Editing a minibinder against RlpA from Bacteroidota

The target is the probable endolytic peptidoglycan transglycosylase RlpA from Bacteroidota, possibly a single domain of it.

Target sequence: MKKFLYLFVTIIVFTSCGKYVTKTGKASYYSDNLRGNKTANGERYQPSEYTAAHKKLPFNTTVKVTNLNNNKTVTVRINDRGPYVSGRIIDLSKAAAKELGMLNSGVVNVKIKYKRKNQ

Starting binder sequence: MELSEEEKKKRQKYLKKLHKIIKKEIKKEFKGDPELMKEFDKIFKEAEKKPFNSLDDLNEVIMLLLRVPINHKGYDPKQEKLFDKFEKLLSNQ

The predicted pose of the binder on its target:
Amino acid sequence: MKKFLYLFVTIIVFTSCGKYVTKTGKASYYSDNLRGNKTANGERYQPSEYTAAHKKLPFNTTVKVTNLNNNKTVTVRINDRGPYVSGRIIDLSKAAAKELGMLNSGVVNVKIKYKRKNQ
Amino acid sequence: MELSEEEKKKRQKYLKKLHKIIKKEIKKEFKGDPELMKEFDKIFKEAEKKPFNSLDDLNEVIMLLLRVPINHKGYDPKQEKLFDKFEKLLSNQ
Repeated sequence: MKKFLYLFVTIIVFTSCGKYVTKTGKASYYSDNLRGNKTANGERYQPSEYTAAHKKLPFNTTVKVTNLNNNKTVTVRINDRGPYVSGRIIDLSKAAAKELGMLNSGVVNVKIKYKRKNQ
Repeated sequence: MELSEEEKKKRQKYLKKLHKIIKKEIKKEFKGDPELMKEFDKIFKEAEKKPFNSLDDLNEVIMLLLRVPINHKGYDPKQEKLFDKFEKLLSNQ
């Protein structure tokens, strides 16, 4: 009789948990020329909102951005596509860049952290 | 970092070449839409008033070019291949 092995199979299913992804690269922020233009998800760029551009992350992904020079952080929502310069991983709204203390620098080294949505 | 005047001119010539490739690809993709081409031409004209000094100047142009179809028709994932070409162009040097 083979009846008591079924319990151990169900325990393996509990190991599925979400993972955070961490990437490093350079960040900049939107030019004033882009105010009021539509973002890739159909919104309009509002400098006062905490939004960002990323080449591939799904729209509405929440991303924690850390400025590696000063350790300040900000959380942004992906609503746009780009940037298209090698090594540049995210373009931030002006409000997000201000909170990161990067307005004078223009381009800074960052770490981005987000939850992987594809299970 | 300070470049010599000769090195600055060589970089500007190279970046101008990359801009011409970007312009050619935009025209190829959108030549059947004169309304969009009119808007693209405004961006090209403005960008060409000054020499390009860095890849950041080209990225600004690419981000403006991206807005033209989005503002008129909304985001179309089919155009991702075009803008992926631009990233590749700027990174494969």

All structures and binding outcomes here are computed; none is measured.

Trial 1. Changing arginine 67 to serine, in the binder's third helix, likely gives a poorer binder than the starting design. Arg67 lies against the target's Leu34 and Asn37, hydrogen-bonds to the Lys38 backbone and forms a salt bridge with Asp80. The variant has no reliable placement, perhaps because serine gives up that reach with nothing to compensate.

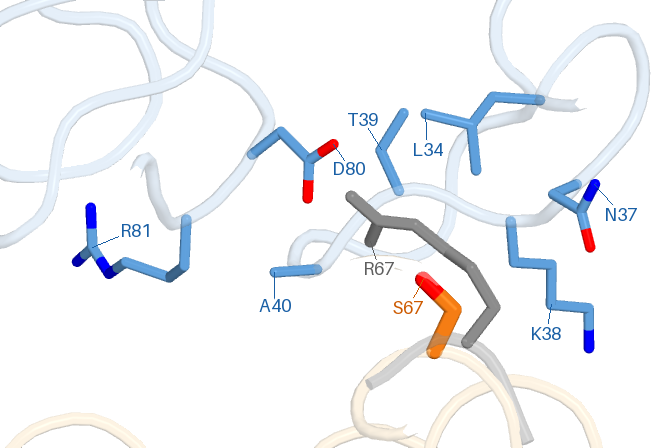
Arginine 67 to serine, overlaid on the earlier pose near Leu34, Asn37, Lys38 and Asp80, with the old side chain gray, the new one orange and target residues blue. Throughout, dashed lines are the polar contacts of just the one model drawn; a bond that most other predictions lack is treated as absent in the text.

Trial 2. Following arginine 67 to alanine and isoleucine 70 to tyrosine, the complex shows improved predicted binding. Ala67 trades the arginine's contacts for packing against the target's Ala40. Where Ile70 touches the target's Lys38 and Ala40, the larger Tyr70 spans Ala40, Phe59 and Arg81. The binder's Met63 also gains contact with the target's Tyr30, although Glu60 and Asn71 of the binder lose hydrogen bonds. A small residue beside a broad ring may fit this surface well, but neither edit can be credited alone. Both are carried forward.

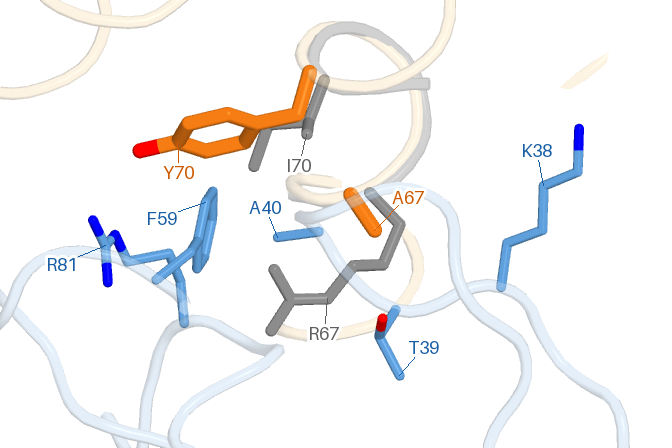
Arginine 67 to alanine and isoleucine 70 to tyrosine near the target's Ala40, Phe59 and Arg81, with the old binder overlaid on the new pose.

Trial 3. Taken on its own, asparagine 59 to aspartate appears to disfavor predicted binding strongly. Asn59, in the third helix, rests on the target's Pro83 and Val85 and hydrogen-bonds to Asp91 and the Tyr84 backbone. No dependable pose emerges for the variant. Aspartate cannot donate a hydrogen bond as the amide does, and its charge may be unwelcome beside Asp91 in this setting.

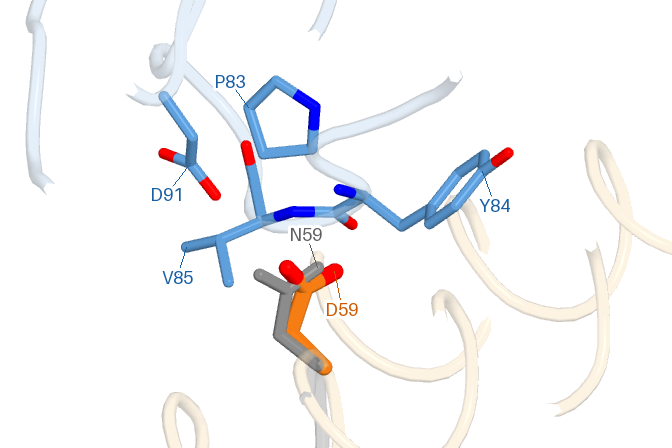
Asparagine 59 to aspartate, overlaid on the earlier pose near the target's Pro83, Tyr84, Val85 and Asp91.

Trial 4. With asparagine 59 to aspartate and tyrosine 70 to serine, the predicted affinity sinks far below that of the best design so far. The binding mode is again uncertain. Serine is too small to cover the target's Ala40, Phe59 and Arg81, but the aspartate already does badly alone, so the cost of removing the ring is unknown.

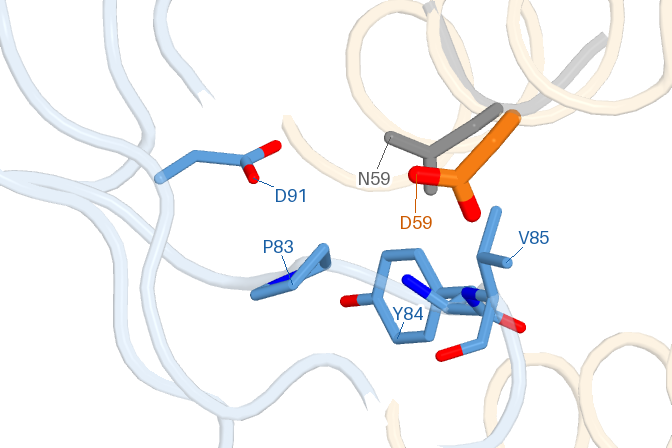
The asparagine 59 to aspartate edit, set on the earlier pose beside the target's Tyr84 and Asp91.

Trial 5. With glutamine replacing asparagine 92, the binder is expected to bind the target much less avidly. Asn92 sits in a loop at the binder's end and has no persistent contact with the target, yet the variant cannot be placed with confidence. The contacts do not explain this result.

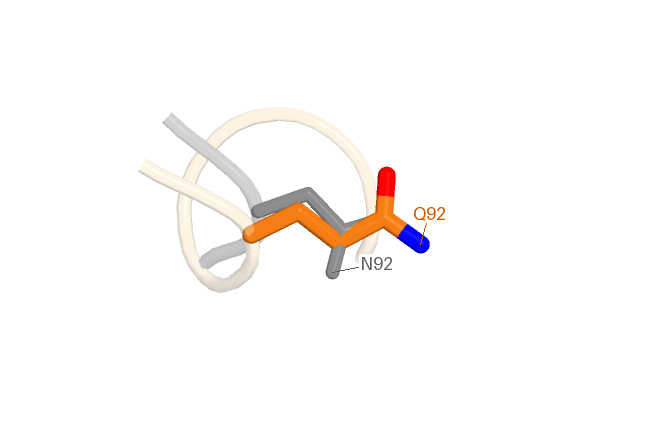
Asparagine 92 to glutamine, overlaid on the earlier pose, with no target residue near enough to draw.

Trial 6. Changing leucine 55 to tyrosine and glutamate 87 to methionine likely gives a much poorer binder than the best design so far. Leu55 only grazes the target's Val85, while Glu87, in the fourth helix, forms a salt bridge with the target's Lys55. The variant finds no convincing pose. Methionine cannot pair with that charge and tyrosine may crowd Val85; either could be responsible.

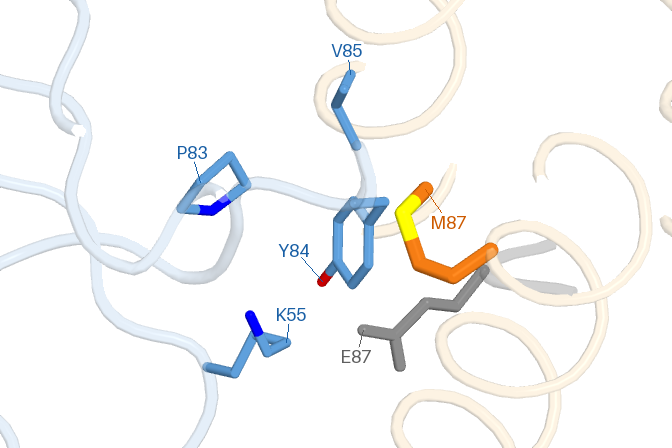
Glutamate 87 to methionine, overlaid on the earlier pose near the target's Lys55 and Tyr84.

Trial 7. Following leucine 64 to isoleucine and tyrosine 70 to phenylalanine, the modelled complex shows severely impaired binding. Leu64 lies against the target's Leu34 and Asn37, and Tyr70 against its Ala40, Phe59 and Arg81. Both edits are conservative, yet the pose becomes unreliable. Isoleucine's branching near the backbone or the missing tyrosine hydroxyl may matter, but their effects cannot be separated.

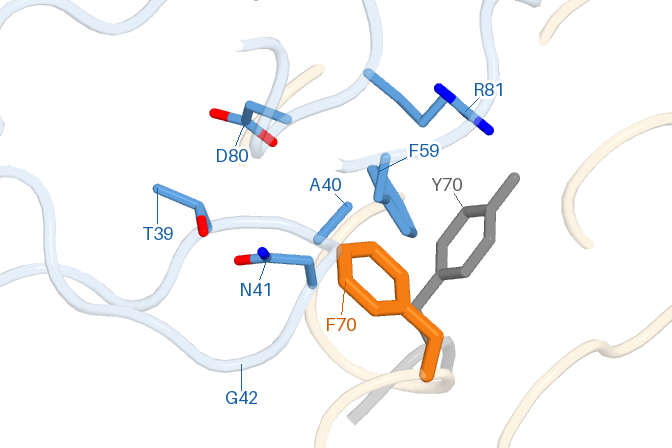
Tyrosine 70 to phenylalanine, set on the earlier pose near the target's Ala40, Phe59 and Arg81.

Trial 8. Taken together, asparagine 59 to tyrosine and methionine 63 to leucine appear to disfavor predicted binding heavily. Neither new residue can be located reliably on the target. Tyrosine may be too bulky for the asparagine's place beside the target's Tyr84 and Asp91, and leucine may not follow methionine's path along Tyr30 and Tyr84.

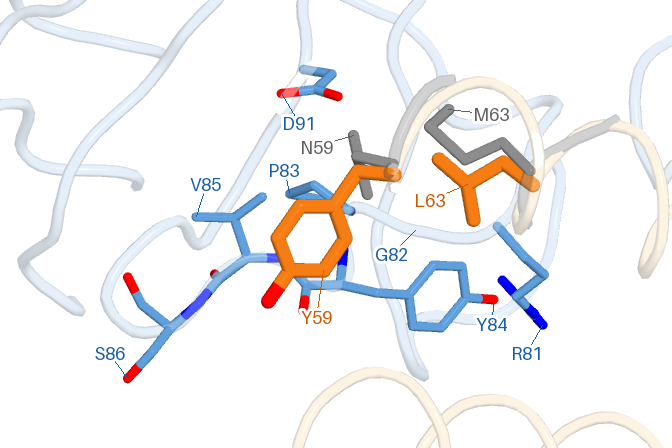
Asparagine 59 to tyrosine and methionine 63 to leucine, overlaid on the earlier pose near the target's Pro83, Tyr84 and Asp91.

Trial 9. With methionine 63 to lysine, the computed affinity rises above that of the best design so far. Lys63, in the third helix, keeps the packing against the target's Tyr30 and Tyr84 and adds a salt bridge to Asp91. The binder's Glu60 also gains a hydrogen bond to the target's Ser31 backbone. Lysine seems to suit both parts of the site, offering a hydrocarbon stem to the rings and a positive tip to the acid. The edit is kept.

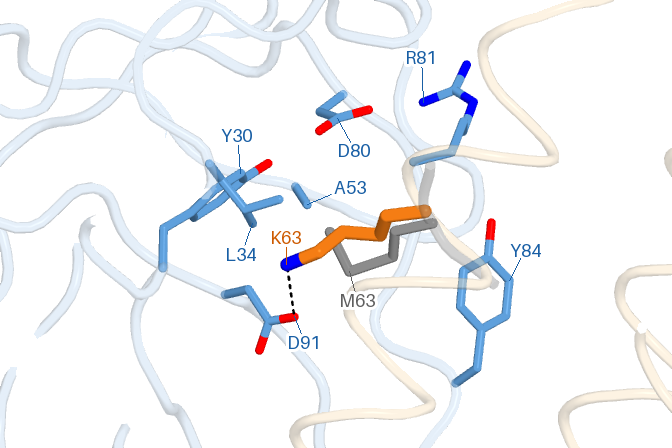
Methionine 63 to lysine among the target's Tyr30, Tyr84 and Asp91.

Trial 10. With asparagine 59 to aspartate, now alongside Lys63, the binder is predicted to bind less avidly. Asp59 retains the contacts with the target's Pro83, Val85 and Tyr84 backbone, but the hydrogen bond to Asp91 gives way to a close approach of like charges. The binder's Glu60 also loses its new backbone bond. The penalty is milder than in trial 3, possibly because Lys63 offsets some of the repulsion.

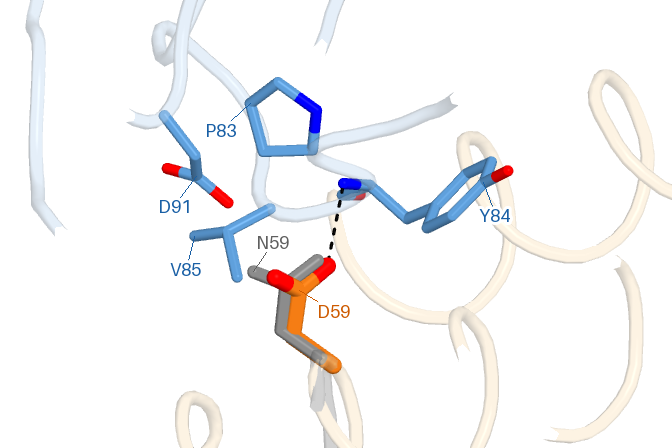
Asparagine 59 to aspartate beside the target's Pro83, Tyr84, Val85 and Asp91.

Trial 11. Changing asparagine 59 to valine likely yields a far poorer binder than the best design so far. No trustworthy pose is found. Valine's side chain cannot hydrogen-bond to the target's Tyr84 backbone or Asp91, which suggests that this position needs polarity as well as modest size.

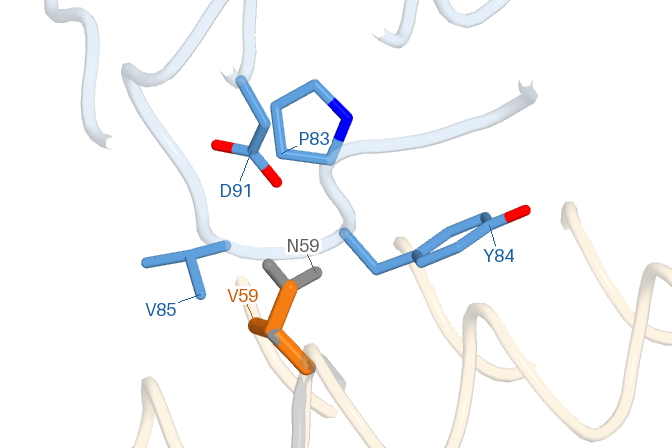
Asparagine 59 to valine, overlaid on the earlier pose near the target's Tyr84, Val85 and Asp91.

Trial 12. Following leucine 66 to valine, the complex shows greatly improved predicted binding. Leu66, in the third helix, touches the target's Tyr84, whereas Val66 meets both Tyr84 and Arg81. The binder's Lys63 now reaches the target's Gly82, Tyr70 hydrogen-bonds to Arg81, and Glu80 forms a salt bridge with the target's Lys56. The binder's Phe83 and Leu90 lose contact with Tyr84. The shorter side chain may let the helix settle more snugly against this target loop. Val66 is carried forward.

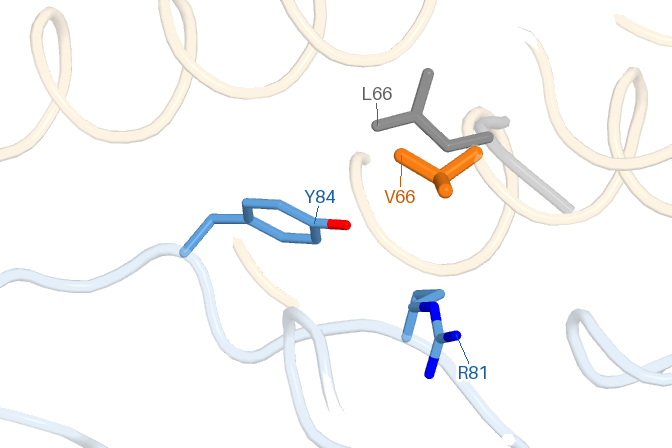
Leucine 66 to valine next to the target's Arg81 and Tyr84.

Trial 13. On its own, lysine 27 to tyrosine appears to be binding-neutral in the prediction. The position lies in the binder's first helix, where neither side chain makes lasting contact with the target. The edit is not kept.

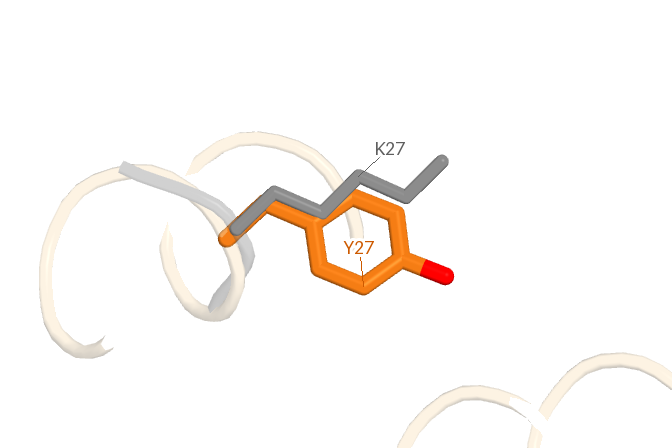
Lysine 27 to tyrosine, with no target residue close enough to show.

Trial 14. With glutamate 60 to isoleucine, the predicted affinity falls far below that of the best design so far. Glu60, in the third helix, hydrogen-bonds to the target's Ser31 and touches Leu34; isoleucine keeps only the Leu34 contact. The binder's Ala67 also leaves the target's Thr39, while its Ser91 meets the target's Ser86. A branched, nonpolar residue seems poorly suited to this partly polar patch.

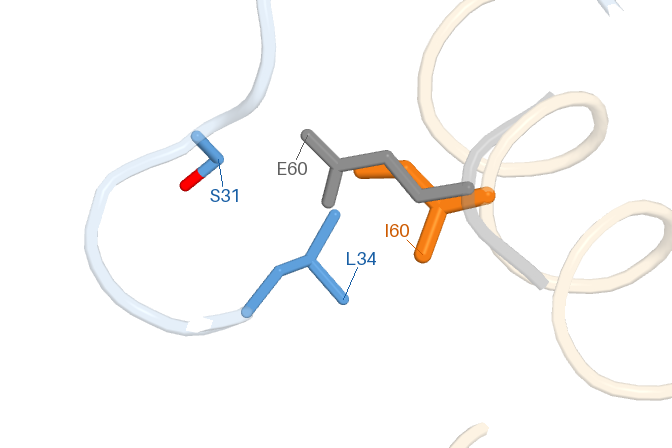
Glutamate 60 to isoleucine beside the target's Ser31 and Leu34.

Trial 15. With glutamate 60 to isoleucine and leucine 64 to lysine, the binder is expected to bind less avidly than the best design so far. The bond to the target's Ser31 is again absent, and Lys64 only brushes Leu34 and Asn37, where leucine packs. Contacts with the target's Gly82 and Thr39 also disappear. The drop is smaller than with Ile60 alone, which the contacts do not explain.

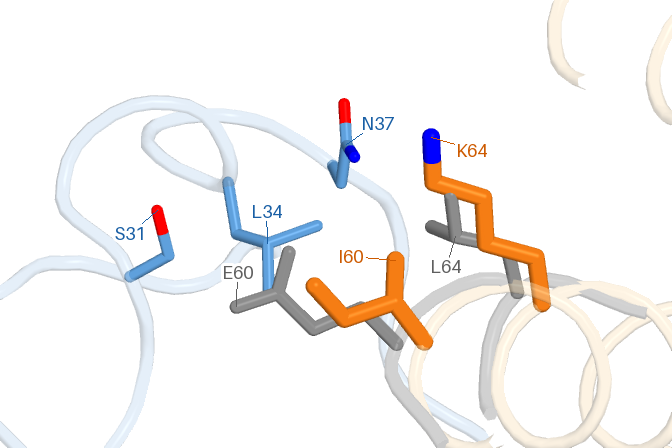
Glutamate 60 to isoleucine and leucine 64 to lysine near the target's Ser31, Leu34 and Asn37.

Trial 16. Changing alanine 67 to tyrosine likely makes a much poorer binder than the best design so far. Ala67 sits against the target's Thr39 and Ala40, whereas Tyr67 reaches Leu34 and Asn37 and hydrogen-bonds to Asp80. The pose shifts, and the binder's Asn59 loses its hold on the target's Pro83, Tyr84 and Asp91. The ring apparently wins local contacts by displacing the helix from more valuable ones.

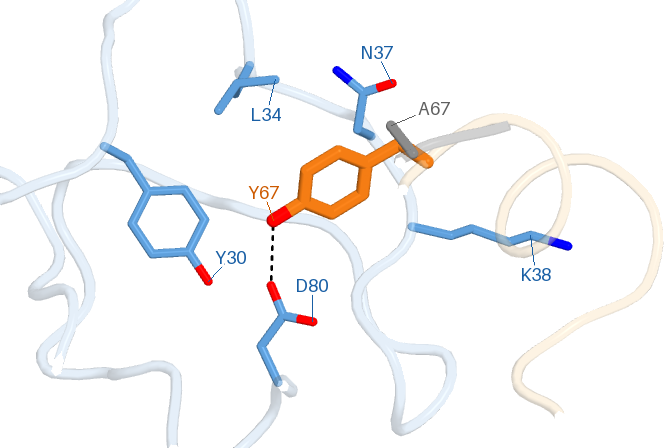
Alanine 67 to tyrosine near the target's Leu34, Asn37 and Asp80, with the old binder overlaid on the new pose.

Trial 17. Following lysine 16 to tyrosine, the complex shows essentially unchanged predicted binding. Neither residue at this first-helix position engages the target consistently, and Lys16 stays.

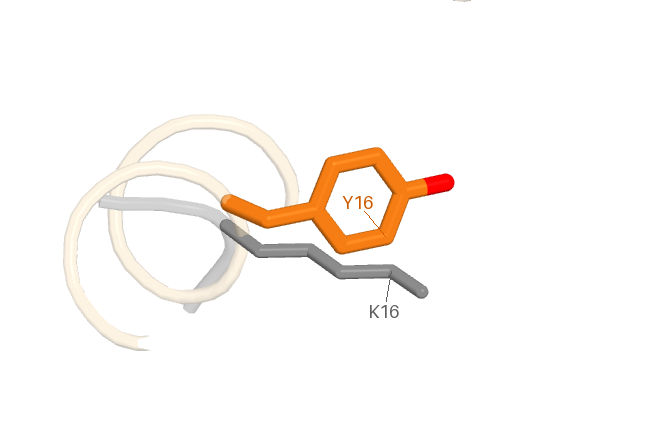
Lysine 16 to tyrosine, with no target residue within drawing range.

Trial 18. Together, lysine 27 to tyrosine and asparagine 59 to aspartate appear to be about neutral for predicted binding. Tyr27 makes no regular contact, and Asp59 keeps its bond to the target's Tyr84 backbone while again lying close to Asp91. The binder's Lys63 trades the target's Gly82 and Tyr84 for Asp80, and Glu60 loses its bond to Ser31. These contacts do not explain the tolerance, though the aspartate's cost seems to depend on the surrounding sequence. Neither edit is kept.

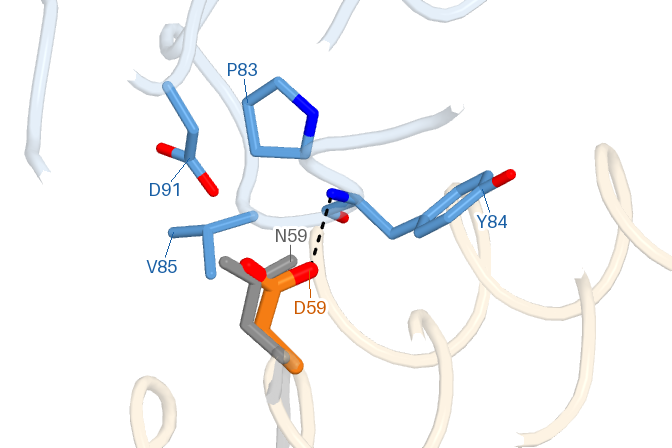
The asparagine 59 to aspartate edit beside the target's Pro83, Tyr84, Val85 and Asp91.

The best design overall comes from trial 12 and carries Lys63, Val66, Ala67 and Tyr70. It has a confidently modelled interface and is predicted to bind far better than the starting design.

Final binder sequence: MELSEEEKKKRQKYLKKLHKIIKKEIKKEFKGDPELMKEFDKIFKEAEKKPFNSLDDLNEVIKLLVAVPYNHKGYDPKQEKLFDKFEKLLSNQ

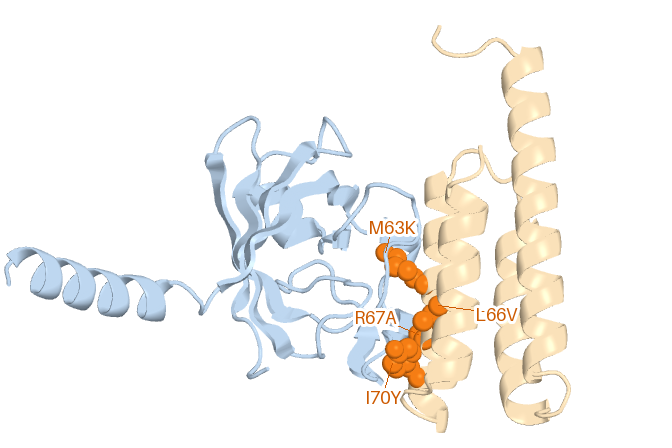
The final complex, with the target pale blue, the binder pale orange and side chains that differ from the start as orange spheres.

The predictions favor a binder whose third helix carries the interface, lying along the target's Arg81 to Val85 loop. Position 63 does best with a long, positive side chain that passes the target's Tyr30 and Tyr84 to reach Asp91. Position 66 prefers a compact hydrophobic residue against Arg81 and Tyr84. Alanine at 67 and tyrosine at 70 are favored as a pair, covering the target's Thr39, Ala40, Phe59 and Arg81. Asparagine is the safest choice at 59, as is glutamate at 60, facing the target's Ser31. Leu64 and the binder's acidic Asp56, Glu80, Asp84 and Glu87 complete the modelled interface, the acids pairing with the target's Arg88, Lys56 and Lys55, although none of these binder residues is tested alone.

The predictions disfavor valine at 59, isoleucine at 60, and serine or tyrosine at 67 in the settings tried. Aspartate at 59 is at best neutral, and tyrosine at 16 or 27 in the first helix offers no computed gain.